Interviewer: An arginine stands out from a helix of our target, a Pseudomonas histidine kinase, beside a patch of hydrophobic side chains.

The target sequence is MEPSRFANAMHLTTCAKEALVASGMQRVLIFMADRALSTLRVHQADGLPKDAAHLSLDVVNSTLLQRLLEKSAQVRLNPDNHAQFSALLPPILRRLFIGEHLLLRSLSCNGRVVMLIVADQGGGPFSETTVQAFGKTAQCIEKALHSFTNRSA

The starting minibinder is GITFEEYKKNFEKELKKQVSFIDKDDKEEYRFYTDLLFDAQMLKAEEEGDEDLAKIIEKYYKEVKSQ

Predicted structure:
């Protein structure tokens, strides 16, 4: 995923979704954050009911989302932590991503979180190779965001 | 009720379990999960109305963040 080739944000998020699916993800949501970091709106969805593509989340009622919007971070849910950490998610995300395995990754541009990725393999466990591929893909997307923002100046 | 020292011991035991998959050299990730565990336990204490536990959690959180 080459950072310098994207002409607009829609093209970037479409390529990001495709790269995440190619890395092994089966259910994907890509959210963009508003300027106030109070609302997350879906820009891309894959492997989910059609209603998911129009989802908007209010950050104030989800501690995990608040933490992810404070700084770029990656969170992995597994059976050991799911019972406690899933309570920190909005109910709609728990319903869309049924299962005990989930990856969440926030991405920054110029020190400010702008994107949140939520993805899984249908609820099943991740291999370590898949988690590494997800992380590398997310890093490439983050570099593309930075390059896109700086080029448009 | 649980004492502060019992809470600290239980918290560290639970944290080790929940971060067993993290690269031990990734201190940023470790701190992020530490914060999430505090958040989850505070949410539960507040939902149950356990004011004493909430105060204990806040005390330990401040201790950890000061270091």
């Amino acid at each position: 995923m080459e950072p310098s080739r994207f002409a607009n944000a829609m093209h970037l998020t479409t390529c990001a979704k495709e790269a995440l699916v190619a890395s092994g993800m089966q259910r994907v949501l890509i959210f963009m954050a508003d300027r106030a970091l109070s609302t997350l709106r879906v820009h891309q969805a894959d492997g989910l009911p059609k209603d998911a593509a129009h989802l908007s989340l209010d950050v104030v009622n989800s501690t995990l989302l608040q933490r992810l919007l404070e700084k770029s971070a990656q969170v992995r849910l597994n059976p050991d932590n799911h019972a406690q950490f899933s309570a920190l998610l909005p109910p709609i995300l728990r319903r869309l991503f049924i299962g005990e395995h989930l990856l969440l990754r926030s991405l920054s541009c110029n020190g400010r979180v702008v994107m949140l990725i939520v993805a899984d393999q249908g609820g099943g466990p991740f291999s370590e190779t898949t988690v590494q591929a997800f992380g590398k893909t997310a890093q490439c997307i983050e570099k593309a965001l930075h390059s896109f923002t700086n080029r448009s100046a | 009720g649980i004492t502060f020292e019992e809470y600290k011991k239980n918290f560290e035991k639970e944290l080790k379990k929940q971060v067993s998959f993290i690269d031990k050299d990734d201190k940023e990730e470790y701190r992020f999960y530490t914060d999430l565990l505090f958040d989850a336990q505070m949410l539960k204490a507040e939902e149950e109305g356990d004011e004493d536990l909430a105060k204990i959690i806040e005390k330990y959180y401040k201790e950890v963040k000061s270091q």

How do they meet?

Designer: The binder's second helix lies across target L64, V75, F85 and L88, with binder D35 and D39 pairing with that arginine, R67. Its first helix and the following loop reach target R76 through Q84. All structures and binding effects here come from computational prediction, without measurement. Each trial mutates the binder and is compared with the reference, the best design so far.

Interviewer: The first trial combines L15F and Q18A in the first helix. L15 has no steady target contact, while Q18 rests on target N81.

Designer: The pair is predicted to improve binding greatly and becomes the reference. A18 makes a backbone hydrogen bond to N81 and touches target F85, while F15 stays off the interface. A smaller side chain may let the helix approach more closely, though F15 could contribute indirectly.

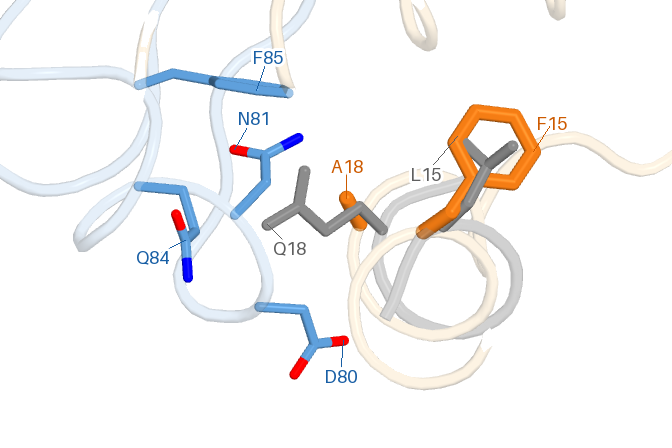
Q18A and L15F near target N81 and F85, with old side chains gray, new ones orange and target residues blue. Dashes in these pictures mark polar contacts in a single prediction; some don't hold up in repeat predictions, and the text doesn't count them.

Interviewer: What about E28W, F32Y and L37V in the second helix? E28 pairs with target K71, F32 contacts R67, L68, A73 and V75, and L37 touches Q84 and F85.

Designer: They are predicted to impair binding. W28 trades the salt bridge for packing, Y32 hydrogen bonds to the target backbone, and V37 loses Q84. The new contacts apparently fail to repay the losses.

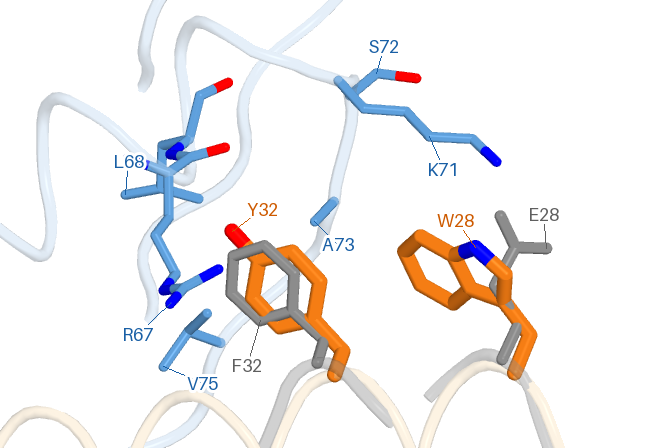
F32Y and E28W beside target R67, L68, K71 and A73.

Interviewer: And L37A alone, shortening that leucine against target Q84 and F85?

Designer: Predicted binding is essentially unchanged, so the reference stays. A37 still touches F85 and binder A40 picks up Q84, suggesting that the leucine's bulk is dispensable.

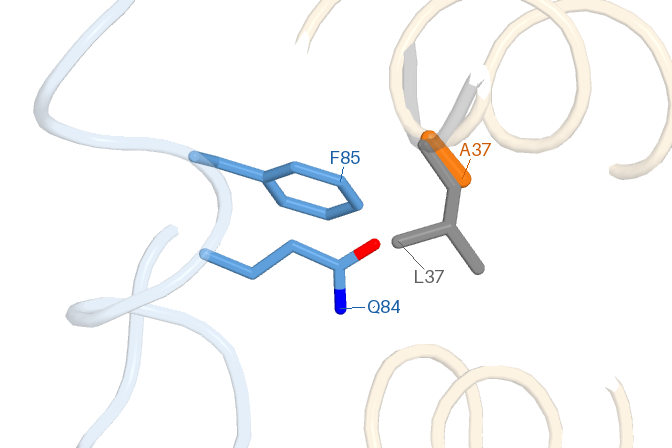
L37A beside target Q84 and F85.

Interviewer: Take Y33E with Q41G. Y33 lies on target V75 and F85 and hydrogen bonds to the R76 backbone; Q41 grazes Q84.

Designer: Together they are predicted to impair binding severely, leaving no reliable placement for the binder. Glutamate probably suits that hydrophobic surface poorly, and glycine may also weaken the helix.

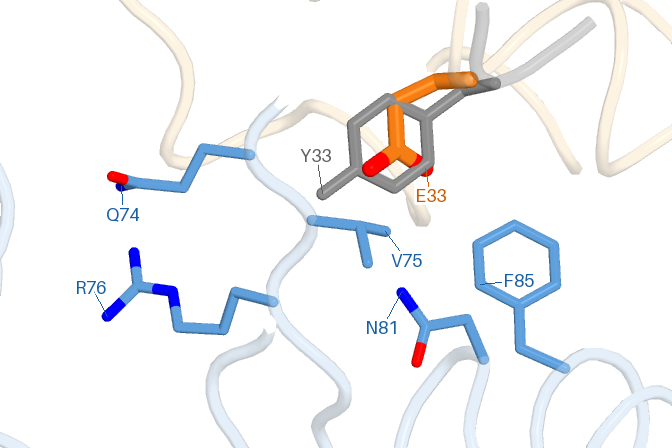
Y33E with target V75, R76 and F85.

Interviewer: K17T changes a first-helix lysine that leans on target D80.

Designer: That is predicted to impair binding. T17 still touches D80, so the contacts offer little explanation. Losing a positive charge near the aspartate could matter, as could threonine's lower helix preference.

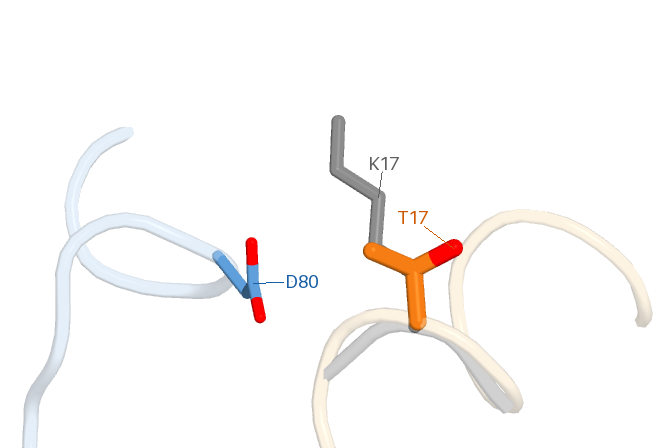
K17T beside target D80.

Interviewer: How does L36S fare? The leucine sits among target L64, R67, V75, F85 and L88.

Designer: Serine is predicted to impair binding. It reaches only F85, presumably leaving the hydrophobic patch less well covered.

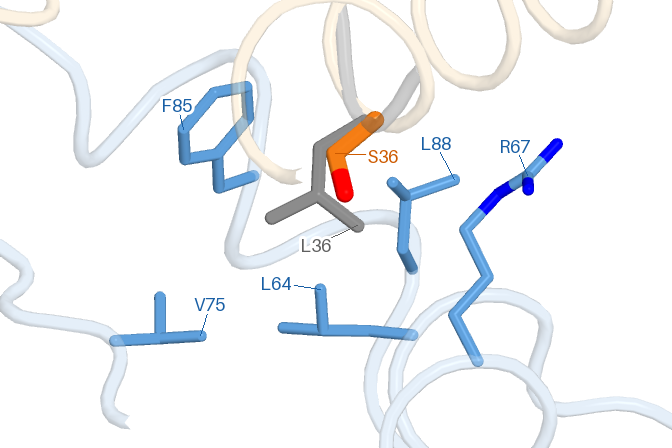
L36S among target L64, R67, V75, F85 and L88.

Interviewer: In the binder's loop, F21P replaces a ring resting on target R76.

Designer: This mutation is predicted to improve binding and joins the reference. P21 contacts both R76 and N78, and binder S20 gains a hydrogen bond to N78, although some packing on F85 is lost. Proline restricts the backbone and may hold the loop in a suitable shape.

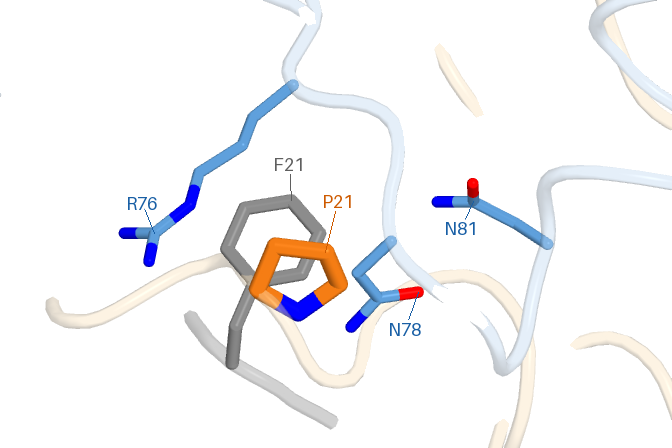
F21P near target R76, N78 and N81.

Interviewer: Now P21V with D39L. The proline touches target R76 and N78; D39 packs against T63 and L88 and pairs with R67.

Designer: The combination is predicted to impair binding sharply. V21 keeps proline's partners, but L39 only packs on R67, and hydrogen bonds from binder E14 and S20 disappear. The lost salt bridge and a looser loop are both plausible causes.

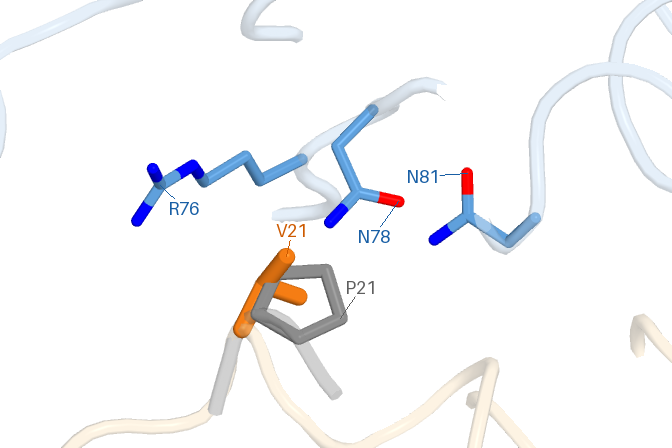
P21V near target R76, N78 and N81.

Interviewer: Consider E28P, A40N and L43I along the second helix. E28 pairs with target K71, A40 contacts Q84 and L88, and L43 rests on A87.

Designer: These are predicted to impair binding badly. P28 loses steady contact, N40 keeps alanine's partners, and I43 leaves A87 and merely brushes T63 and L88. Weakening both ends of the helix's footprint may explain it.

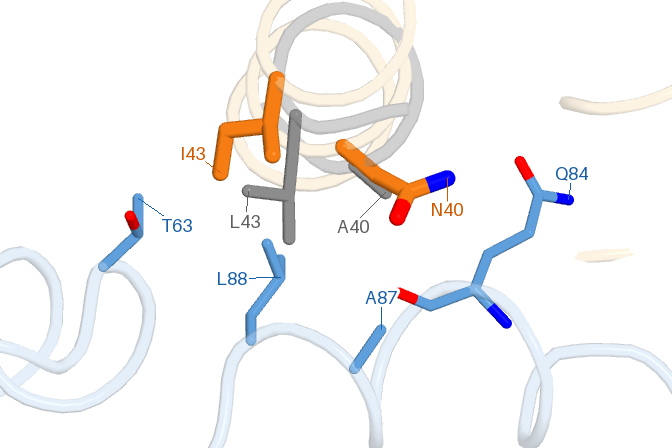
A40N and L43I near target T63, Q84, A87 and L88.

Interviewer: What of E14T, Y33S and D35Y? E14 hydrogen bonds to target Q84, Y33 engages V75, R76 and F85, and D35 pairs with R67.

Designer: The set is predicted to impair binding heavily. Each replacement makes only glancing contact, and the loop loses its hold on target R76, N78 and D80. Polar anchors and aromatic packing go together, so their shares are unclear.

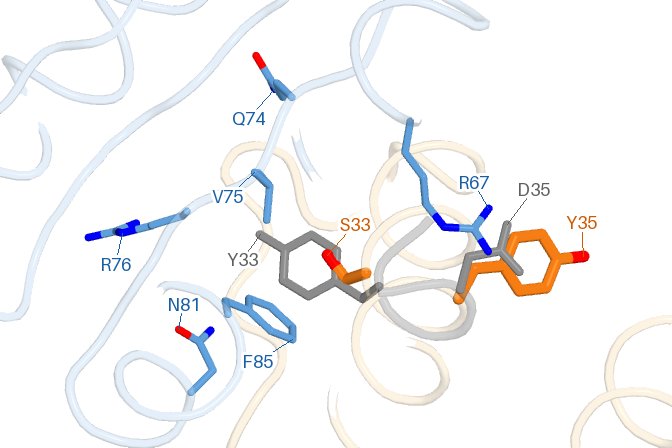
Y33S and D35Y with target R67, V75, R76 and F85.

Interviewer: And E14V with E29R? E14 has its hydrogen bond to target Q84, while E29 skims Q74.

Designer: Here too, the mutations are predicted to impair binding greatly. V14 touches Q84 but cannot hydrogen bond through its side chain. R29 packs on Q74 yet approaches target R105, where like charges probably repel. The loop's contacts also rearrange.

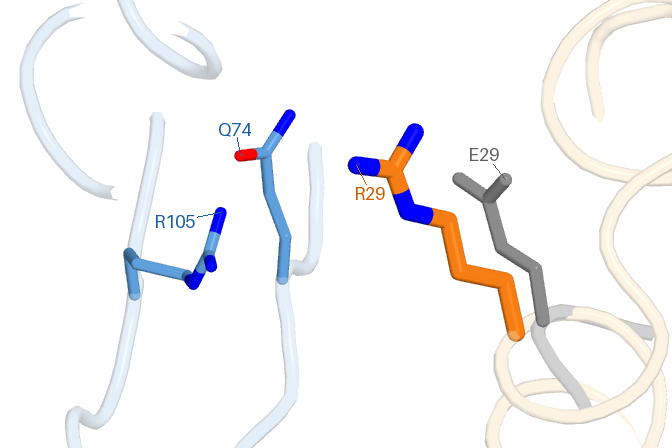
E29R near target Q74 and R105.

Interviewer: E28D and E29A shorten the glutamate paired with target K71 and the one skimming Q74.

Designer: They are predicted to leave binding about the same, and the reference stands. D28 hardly reaches K71, and A29 has no steady contact. That peripheral salt bridge therefore seems expendable, and its loss alone is unlikely to explain the earlier results involving E28.

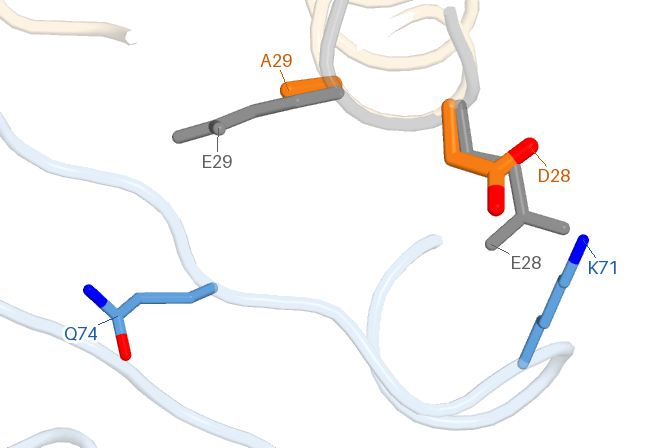
E28D and E29A beside target K71 and Q74.

Interviewer: Suppose we combine P21K and D35G, changing the proline on target R76 and N78 and an aspartate paired with R67.

Designer: That pair is predicted to impair binding. K21 gains a salt bridge to target D80 but gives up proline's packing, while G35 scarcely meets R67. The new charge pair apparently cannot offset those losses and the added flexibility.

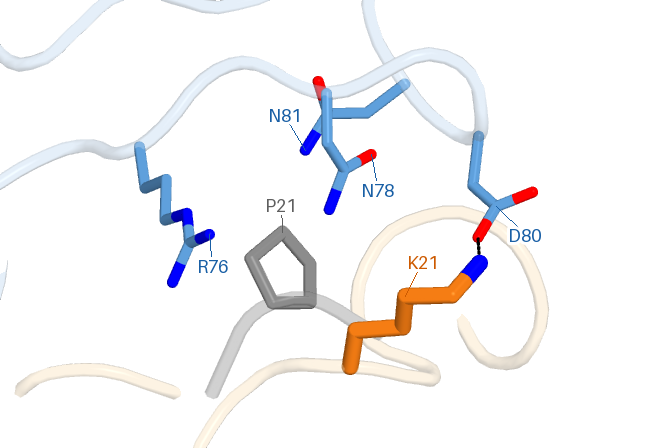
P21K near target R76, N78 and D80.

Interviewer: How about D23G and L36G? D23, in the loop, lies near the similarly charged target E128; L36 covers the hydrophobic patch.

Designer: They are predicted to impair binding drastically, and no trustworthy bound arrangement emerges. Any relief from repulsion is probably outweighed by stripping a central side chain and putting glycine inside a helix.

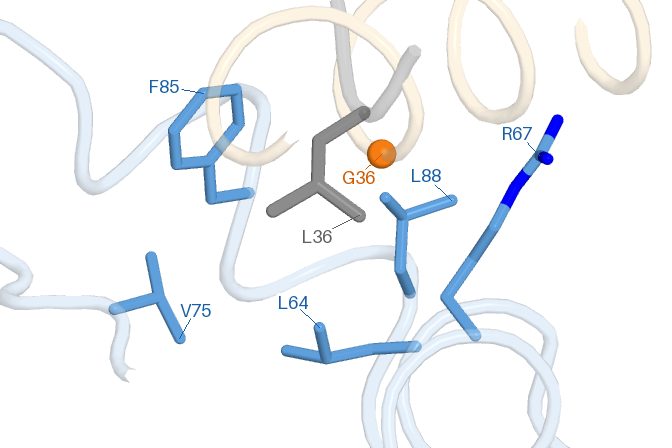
L36G, laid onto the earlier design's pose, with target L64, R67, V75, F85 and L88.

Interviewer: A18L and L43W enlarge the alanine whose backbone bonds to target N81 and the leucine on A87.

Designer: The enlargement is predicted to impair binding severely, with the binder's position left uncertain. Crowding at either site is possible, but there are no dependable contacts to confirm it.

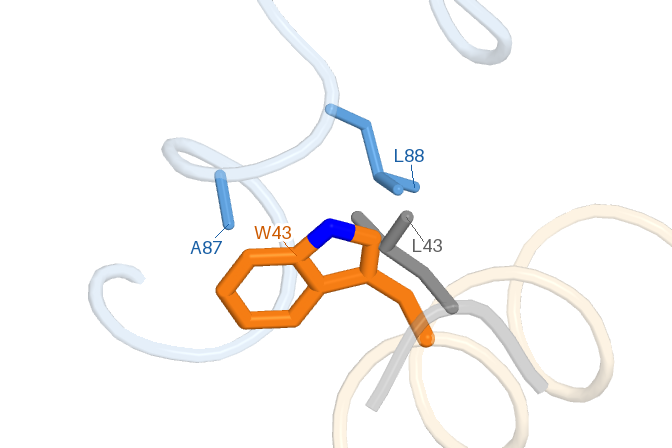
L43W beside target A87 and L88.

Interviewer: Then D35E, L36S and Y61W? D35 pairs with target R67, L36 spans the hydrophobic patch, and Y61, in the third helix, grazes R67.

Designer: Binding is predicted to hold roughly steady, so the reference is retained. E35 preserves the salt bridge, S36 touches only F85, and W61 remains marginal. Since L36S alone fares worse, its companions or the proline now in the loop may compensate; the contacts do not show how.

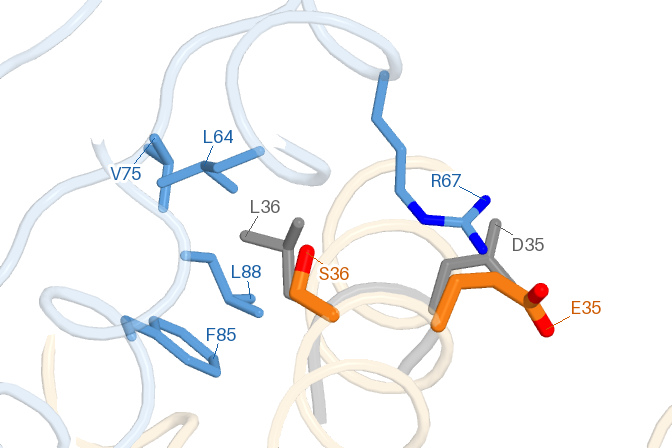
L36S and D35E near target L64, R67, V75, F85 and L88.

Interviewer: What happens with F32L, T34S and S66A? F32 now contacts target L64, R67, L68, A73 and V75; binder T34 and S66 have no steady partners.

Designer: The trio is predicted to improve binding and becomes the reference. L32 touches just R67 and V75, while S34 and A66 stay off the interface. Leucine may fit more comfortably, but the contacts do not explain the gain, and no single mutation can be credited.

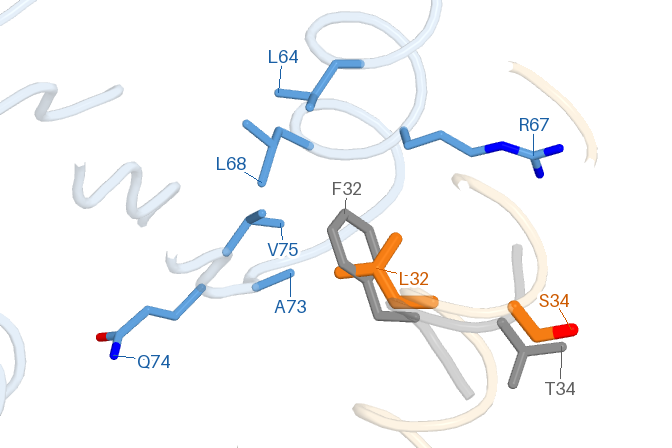
F32L and T34S near target R67, L68, A73 and V75.

Interviewer: Which design comes out best overall?

Designer: That one, carrying L15F, Q18A, F21P, F32L, T34S and S66A. Its modelled interface is confident, and it is predicted to bind far better than the start.

Its sequence is GITFEEYKKNFEKEFKKAVSPIDKDDKEEYRLYSDLLFDAQMLKAEEEGDEDLAKIIEKYYKEVKAQ

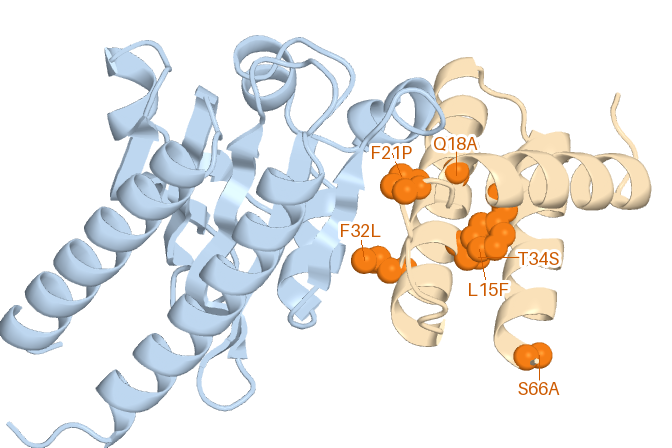
The final complex, with the target pale blue, the binder pale orange and side chains differing from the start as orange spheres.

Interviewer: So what does this target want from a binder?

Designer: The predictions favor hydrophobic cover over target V75, F85 and their neighbors, supplied by binder Y33, L36 and L32, with acids at binder positions 35 and 39 facing target R67. Along the target's stretch from R76 to Q84, they favor binder E14 and S20 for hydrogen bonds, lysine at 17, a small residue at 18 and proline at 21. Binder A40 and L43 complete the footprint, while 28, 29 and 37 tolerate shorter side chains.

They disfavor glycine in the binding helix, losing the tyrosine or the acids facing R67, extra bulk at 18 and 43, and positive charge near target R105. Those warnings come from combined mutations, so each is less certain individually.